# Interface mutations in a minibinder designed against the ribonuclease VapC

The target was VapC, a ribonuclease from Gammaproteobacteria. The binding site comprised two helical stretches and their adjoining loops, and the binder was a helical protein of 91 residues. All structures and binding effects here were computed, and no design was made or assayed.

Target sequence: MRFLLDTNAVIAMHKHQGFRTKLQQHHVADIAISVITQYELYYGAFNGSSQHLSANLLRIESIPFTTLTFTPEDAKRAAIVRAATKNQPIGSYDILIAAQALERDLILVTHNTREFMRVPKLRLEDWL

Starting binder: MAKRKELTEEEKKKARKILEKMLERLIEQGKDPNFSLKDFKKEAKKFKELVKYVAEVMTVAETEDFAKPFFYLLKAFEIFLEEERKKKKKQ

Here is the predicted structure of the unmutated complex.
């Protein structure tokens, strides 16, 4: 396991061919998503049009990547990240995802590199 | 832990056939009105986990042709079964 996709990266794999091409080179076992991203995707599906709900749920549930749980160790790491970035705050969900990447020595794949570069020791790639 | 070995094209074809037979049996089980929707969803979850386990040693490109058809067919049948069971007032 090498890469953690943020929520926008998971959306990008459905919308951007360049991102899909980069993603498609890797083994499935090297890619993870966060349970936080899974929550955000489900919220989008349930908060959207009921006409698209079944199609959106199918898309989410067909993601072949490992979903990372949010552990007590992740919670401690997230508190450390939040404290370290208090003068230039990062989004609450982004802090949780960054903590998961740090605890597992994963590269966070994101287009929001300006925001995430504030997190000490976090490795980033932008596949867009 | 030891890294799982990549599958040959022959091994992928064999795995696909095994999974196709397993899905066929699961669909037949769901057609049995005495098999509850709750138990069907439990078995469907186990099947999806097995498909993901087989796909772990593939590239993302390879899984588009291997895993996606199983998920789509299973979900389509789940939707059909939910609608059918609402009409029949089963237990």
């Amino acid at each position: 396991m090498r890469f953690l996709l943020d929520t926008n990266a998971v959306i990008a794999m459905h919308k951007h061919q360049g991102f899909r091409t980069k993603l498609q080179q890797h083994h499935v076992a090297d890619i993870a998503i966060s349970v936080i991203t899974q929550y955000e995707l489900y919220y989008g599906a349930f908060n959207g049009s009921s006409q698209h709900l079944s199609a959106n749920l199918l898309r989410i549930e067909s993601i072949p990547f490992t979903t990372l749980t949010f552990t007590p160790e992740d919670a401690k790491r997230a508190a450390i990240v939040r404290a370290a970035t208090k003068n230039q705050p990062i989004g609450s969900y982004d802090i949780l995802i960054a903590a998961q990447a740090l605890e597992r020595d994963l590269i966070l794949v994101t287009h929001n590199t300006r925001e995430f570069m504030r997190v000490p020791k976090l490795r980033l790639e932008d596949w867009l | 832990m030891a890294k799982r070995k990549e599958l040959t094209e022959e091994e992928k074809k064999k795995a696909r056939k095994i999974l196709e037979k397993m899905l066929e049996r699961l669909i037949e089980q769901g057609k049995d009105p005495n098999f509850s929707l709750k138990d069907f969803k439990k078995e469907a979850k186990k099947f999806k986990e097995l498909v993901k386990y087989v796909a772990e040693v593939m590239t993302v490109a390879e899984t588009e042709d291997f895993a996606k058809p199983f998920f789509y067919l299973l979900k389509a049948f789940e939707i059909f079964l939910e609608e059918e069971r609402k009409k029949k007032k089963k237990q």

Target residues are labelled as such, and all others belong to the binder. Initially, the backbone of the loop preceding helix 3 hydrogen-bonded to that of target V28 and A29. Helix 3 ran from V60, which lay against target L23, Q24, V28 and F65, to I79 beside target S54. A script chose the mutations, and each candidate was built from and compared with the incumbent, the best design up to that point.

## 1. Candidate A2K/T63W

A2, near the N-terminus, had no stable contact, while T63 in helix 3 rested on target V28. Predicted affinity rose, and the candidate became the incumbent. W63 spanned target V28, S62 and P64, whereas K2 remained free. New hydrogen bonds joined M58 to target H27 and E64 to target Q24, although K75 lost its salt bridge to target E61. The broad indole probably buried more surface, but it was not tested alone.

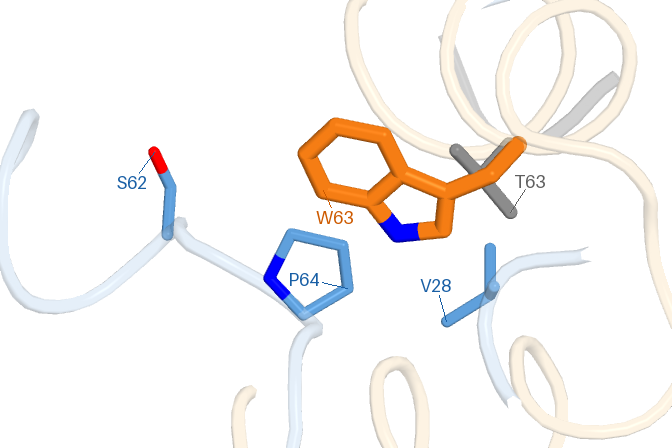
T63W with target V28, S62 and P64, showing the old side chain in gray, the new one in orange and target residues in blue. Only one of the repeated predictions is pictured each time, with dashes for its possible hydrogen bonds; some don't hold up in repeat predictions, and the text doesn't count them.

## 2. Candidate K52L

K52 in helix 2 hydrogen-bonded to the backbone of target I63 and lay against target P64. Predicted affinity was essentially unchanged, so the incumbent stayed. Leucine kept the proline contact without the hydrogen bond, and R4 settled against target H27. That bond was apparently dispensable here.

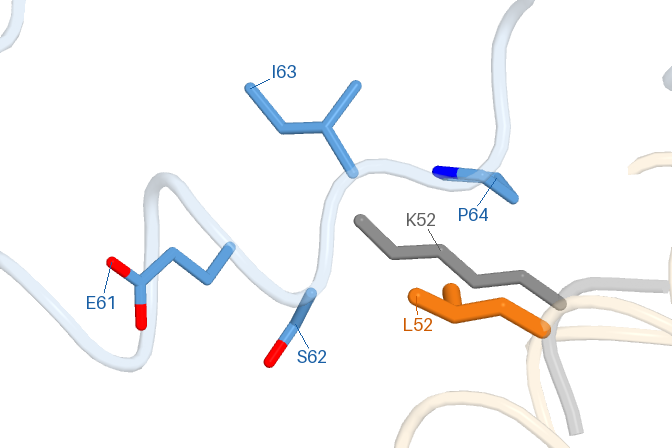
K52L beside target E61, S62, I63 and P64.

## 3. Candidate K52I/M58L/E64Y

Besides replacing K52, this candidate altered loop residue M58, whose backbone bonded to target H27 and V28, and E64 in helix 3, which bonded to target Q24. The combination was predicted to impair binding and was dropped. I52 and Y64 merely rested on target P64 and Q24, respectively, and L58 kept its bond only to target V28. The accumulated loss of hydrogen bonds may have been responsible.

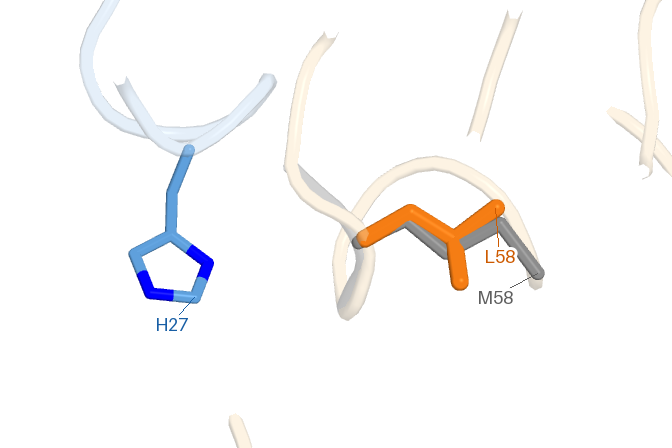
M58L near target H27.

## 4. Candidate V57H/A61N/W63V

Loop residue V57 grazed target H27. In helix 3, A61 sat against target Q24 with a bond between their backbones, and W63 covered target V28, S62 and P64. Predicted affinity fell sharply, and no reliable bound arrangement emerged. Crowding at position 61 or loss of the indole's surface could have contributed, but the effects were inseparable.

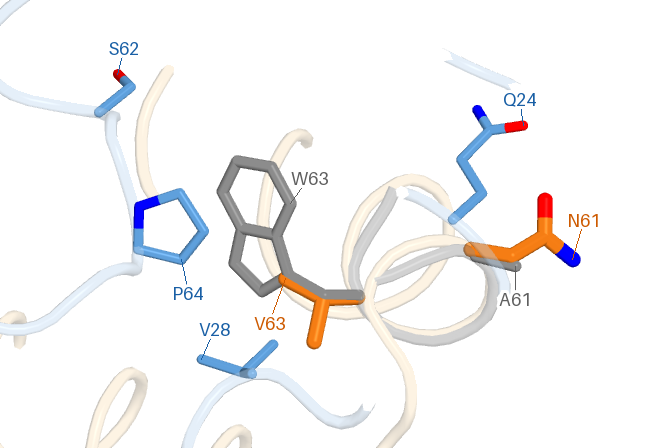
W63V and A61N with target Q24, V28, S62 and P64.

## 5. Candidate K52E/V57A/T59A

K52 contacted target I63 and P64, V57 brushed target H27, and loop residue T59 lightly skirted target Q24 through V28. These mutations were predicted to diminish binding greatly, leaving the binder's placement uncertain. Removing β-branched side chains may have loosened the loop, and the charge reversal brought an acid near backbone carbonyls.

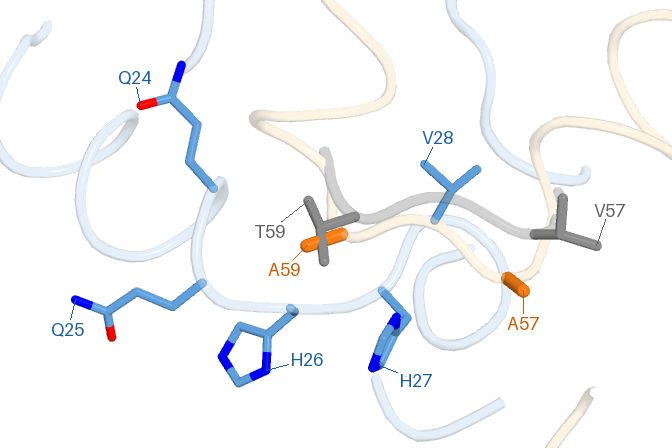
T59A and V57A along target Q24 through V28.

## 6. Candidate T59R

Only T59, with its glancing contacts along target Q24 through V28, was replaced. Predicted affinity dropped steeply, and the complex could not be modelled with confidence. Such light contacts did not explain the loss. Threonine, just ahead of helix 3, may have capped the helix or shaped the loop in a way arginine could not.

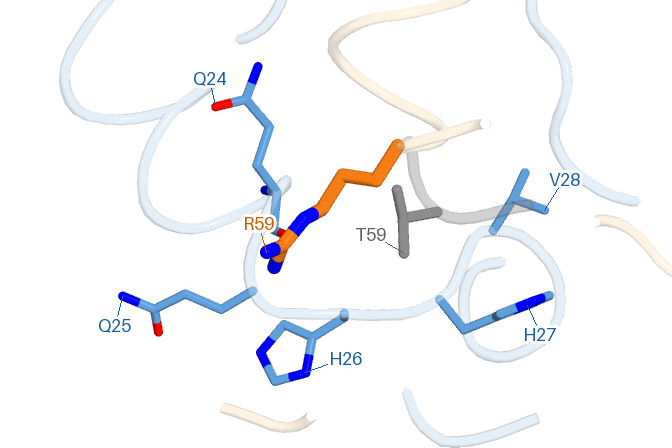
T59R along target Q24 through V28.

## 7. Candidate K3E

K3, in the N-terminal loop, had no lasting contact with the target. Reversing its charge left predicted affinity about level, and the incumbent was retained. E3 was equally unengaged, though R4 came to rest on target H27. The position was probably too exposed for this change to matter.

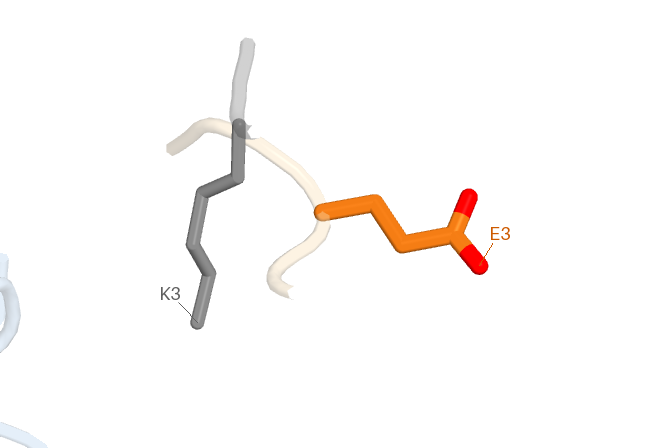
K3E, with the old binder overlaid on the new pose and no target residue close enough to draw.

## 8. Candidate K52N/T59S/V60M

Along with K52 by target P64 and T59 by the target loop, this candidate changed V60, which began helix 3. V60 nestled among target L23, Q24, V28 and F65 and bonded backbone to backbone with target H26. The set was predicted to impair binding severely, and no dependable complex resulted. Methionine may have been too long for the pocket, although T59 was also lost again.

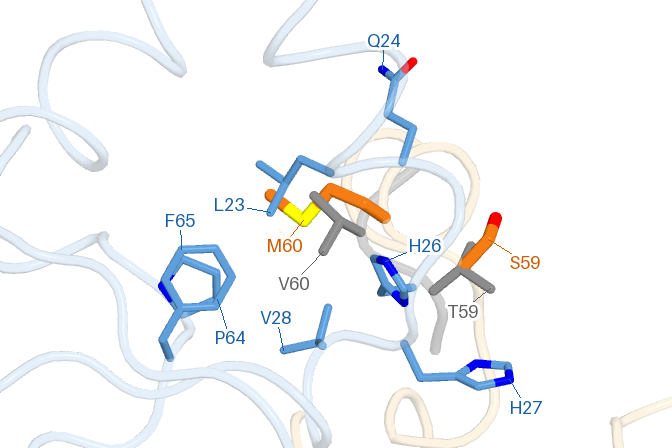
V60M and T59S with target L23, Q24, H26, H27, V28 and F65.

## 9. Candidate K48R/E64D/L74I

K48 in helix 2 and L74 in helix 3 had no persistent target contacts, while E64 hydrogen-bonded to target Q24. The trio was predicted to boost binding and was carried forward. D64 kept that bond and added a salt bridge to target R20, while R48 and I74 stayed unengaged. A55 gained contact with target V28 as W63 lost it, and K68 approached the like-charged target R20. The shorter acid plausibly positioned its carboxylate better, though it was not isolated.

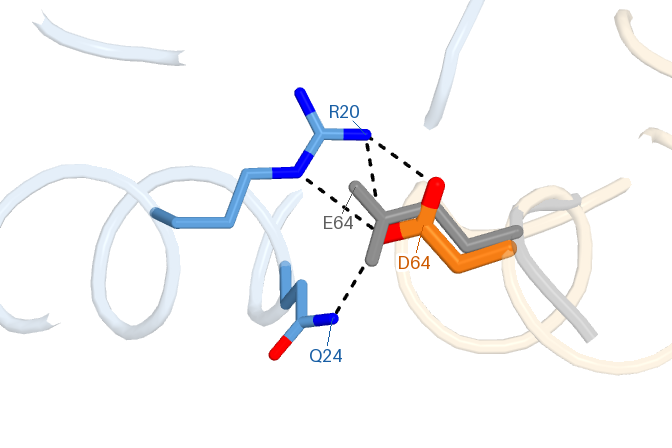
E64D with target R20 and Q24.

## 10. Candidate F71L

F71 in helix 3 lay across target E61 and S62. Leucine made no appreciable difference to predicted affinity and was not adopted. It reached only target S62, and A55 parted from target V28. An aromatic ring thus seemed unnecessary here.

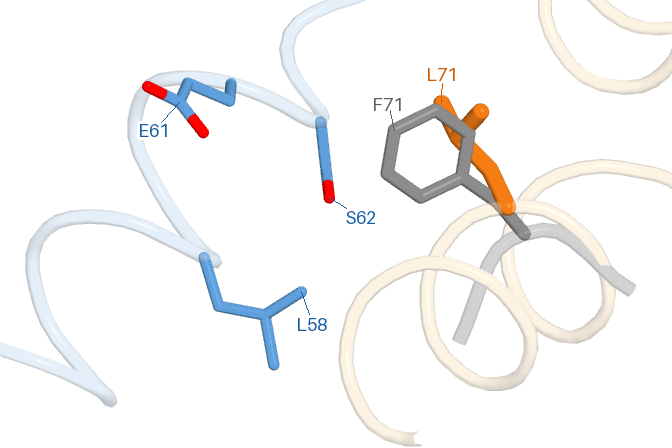
F71L with target L58, E61 and S62.

## 11. Candidate A61V/F71M

A61 fitted closely against target Q24, and F71 covered target E61 and S62. Predicted affinity fell, and the incumbent stood. V61 still touched target Q24 but lost the backbone hydrogen bond, while M71 scarcely reached target S62. V57 gained a backbone bond to target H27, but R4 and K52 lost polar contacts. Valine's bulk may have held the backbones apart, though methionine could have shared the cost.

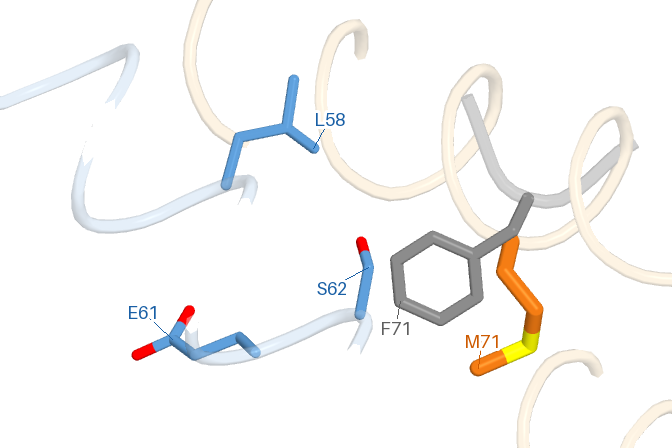
F71M with target L58, E61 and S62.

## 12. Candidate K3Y/E6L/V60L

In the N-terminal loop, K3 was free and E6 just reached target H27, while V60 occupied its hydrophobic pocket. The mutations were predicted to diminish binding and were discarded. Y3 engaged target H27 and D30, L6 rested on target H27, and L60 preserved valine's contacts. However, R4 lost its hold on target H27 and D30, and M58 its bond to target H27. The new N-terminal contacts may simply have displaced older ones, or leucine may have fitted less well.

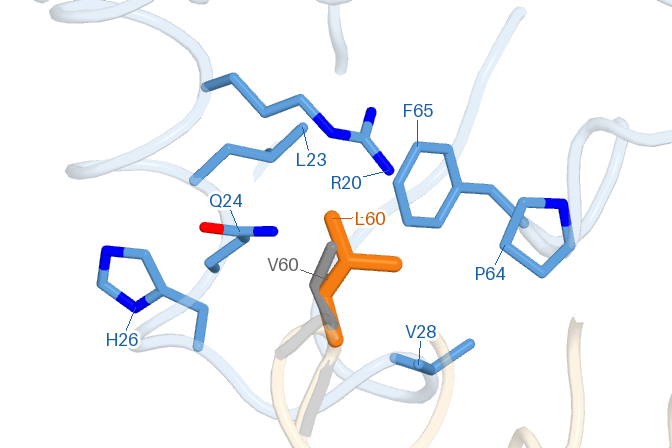
V60L with target L23, Q24, H26, V28 and F65.

## 13. Candidate K3D/K52L/E56I

K3 had no partner, K52 now bonded to the backbone of target E61 and I63, and loop residue E56 grazed target A29. Predicted affinity fell drastically, with no trustworthy placement of the binder. Because K3E and K52L had each been neutral in an earlier incumbent, suspicion rested on E56I, which might have distorted the loop.

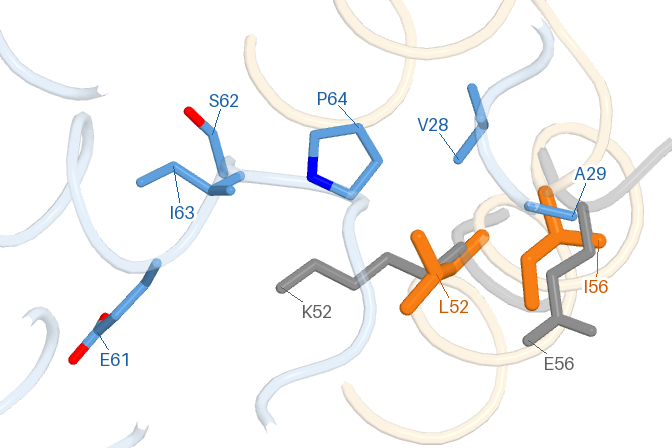
K52L and E56I, overlaid on the earlier design's pose, with target V28, A29 and E61 through P64.

## 14. Candidate A55G

A55, at the end of helix 2, pressed on target V28. This single mutation was predicted to improve binding, giving a new incumbent. Glycine hardly touched target V28, but W63 regained that contact, R48 bonded to the backbone of target E61, and A76 met target L58. Meanwhile K52, F71 and Y72 lost contacts with target I63, E61 and S62, respectively. Removing the methyl group perhaps eased the turn and let the binder reseat.

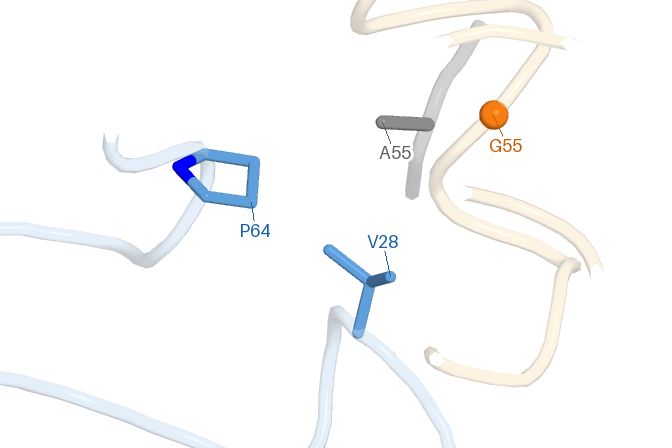
A55G with target V28 and P64.

## 15. Candidate I27L/K75E

I27 in helix 1 had no stable target contact. K75 in helix 3 lay on target L58 and E61 and was again salt-bridged to the latter. Predicted affinity declined, so neither mutation was kept. L27 remained unengaged, and E75 touched only target L58. R48 lost its bond to target E61, and A76 and I79 left target L58. Repulsion between E75 and target E61 was a likely cause.

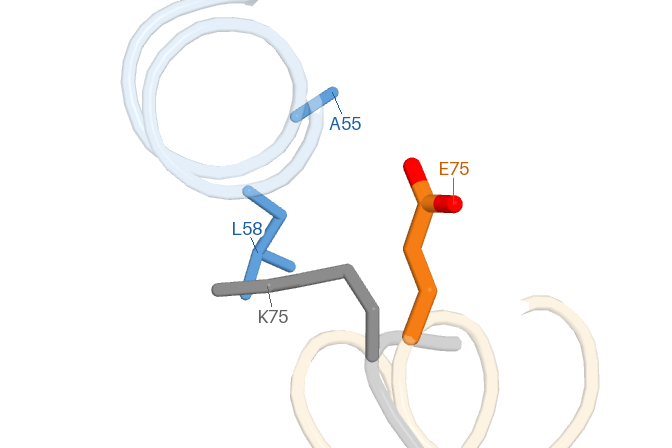
K75E with target A55 and L58, with the old binder overlaid on the new pose.

## 16. Candidate E56V/V60F

E56 brushed target A29, and V60 sat among target L23, Q24, V28 and F65. The pair was predicted to impair binding markedly. V56 made only marginal contacts, while F60 kept valine's partners and added target P64. Yet A61 and D64 lost their hydrogen bonds to target Q24, and R48 its bond to target E61. The ring may have wedged helix 3 outward, although the loss of E56 could also have mattered.

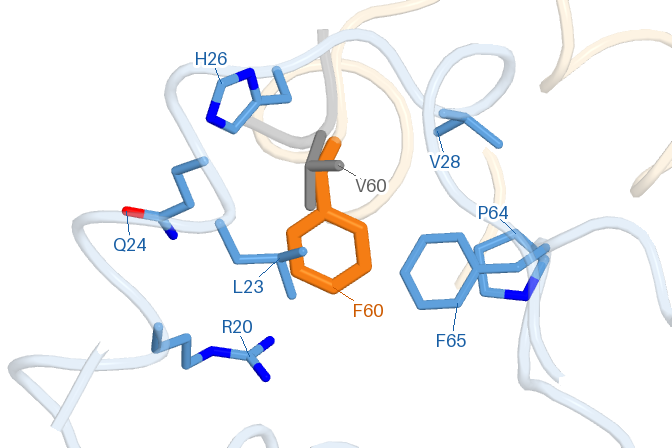
V60F with target L23, Q24, H26, V28, P64 and F65.

## 17. Candidate R4F/F47Y/V57Y

Neither N-terminal R4 nor F47 in helix 2 contacted the target steadily at this stage, and V57 only skimmed target H27. Predicted affinity rose, and the candidate replaced the incumbent. F4 and Y47 stayed unengaged, but the Y57 backbone bonded to target H27, and I79 met target S54. Tyrosine may have steadied the loop, although valine had formed the same bond in candidate 11, so the cause remained uncertain.

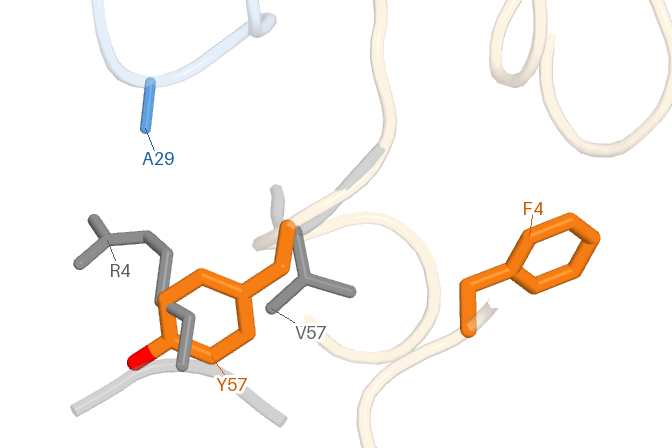
V57Y and R4F with target A29.

## 18. Candidate K41F/K52L/Y72E

In helix 2, K41 was free and K52 bonded to the backbone of target P64. Y72 in helix 3 rested on target L58. These mutations were predicted to diminish binding and were set aside. The binder shifted, with F41 against target S54 and L58, L52 against target S62 and P64, and E72 out of contact. A61 lost its backbone bond to target Q24. An acid was probably a poor cover for target L58, and the new packing apparently did not compensate.

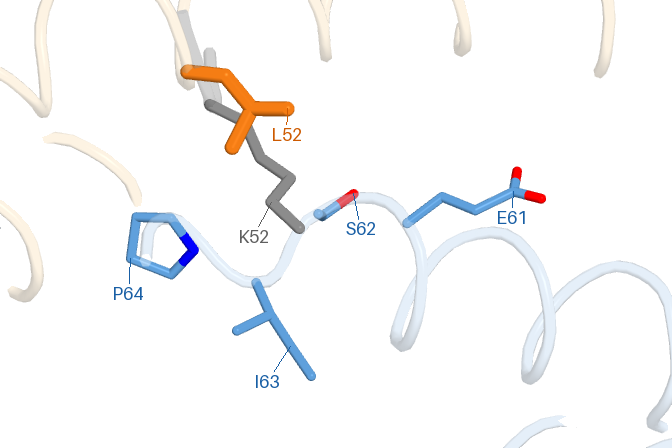
K52L with target E61 through P64, with the old binder overlaid on the new pose.

## 19. Candidate L23V/K41F

Neither L23 in helix 1 nor K41 in helix 2 had a steady target contact. Predicted affinity fell substantially, and the incumbent remained. V23 and F41 were likewise unengaged, and R48 lost its bond to target E61. That alone hardly explained so large a drop, which may have reflected disturbed packing within the binder.

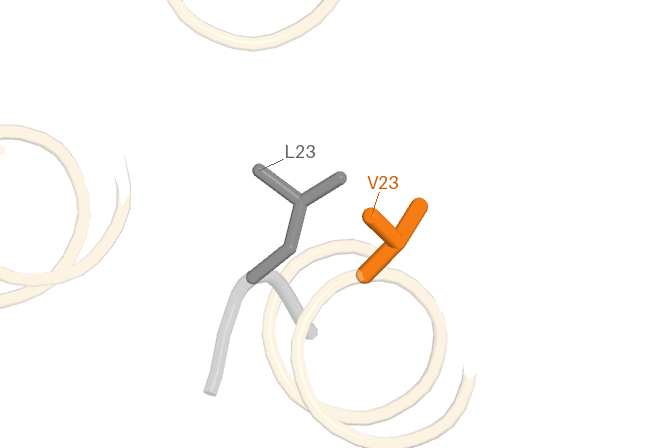
L23V, with no target residue close enough to draw.

## Resulting design and the target's preferences

Candidate 17 was the best overall, carrying A2K/R4F/F47Y/K48R/A55G/V57Y/T63W/E64D/L74I. Its interface was modelled with confidence, and its predicted affinity was far above that of the starting binder.

Final binder: MKKFKELTEEEKKKARKILEKMLERLIEQGKDPNFSLKDFKKEAKKYRELVKYVGEYMTVAEWDDFAKPFFYLIKAFEIFLEEERKKKKKQ

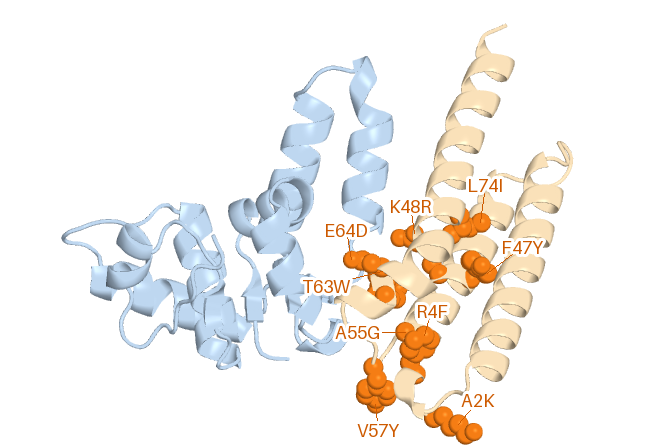
The whole final complex, with the target in pale blue, the binder in pale orange and side chains that differ from the start as orange spheres.

The predictions favored a loop and helix start that hydrogen-bonded closely to target Q24 through V28, with glycine at 55, threonine at 59 and alanine at 61. Compact V60 suited the pocket of target L23, Q24, V28 and F65, and a broad W63 covered target V28 and P64. Complementary charges were favored further along, with aspartate at 64 for target R20 and lysine at 75 for target E61. Y72, A76 and I79 supplied nonpolar cover for target L58, while R48 and K52 offered hydrogen bonds to the target backbone. Positions 52 and 71 each tolerated leucine alone.

The predictions disfavored replacing T59, enlarging V60 or A61, placing β-branched hydrophobic residues at 56, and introducing acids at 72 or 75. Apart from T59R, these cautions came from combined mutations and were therefore less certain. Extra contacts were not expected to help when they came at the cost of the hydrogen bonds to target Q24 and H27.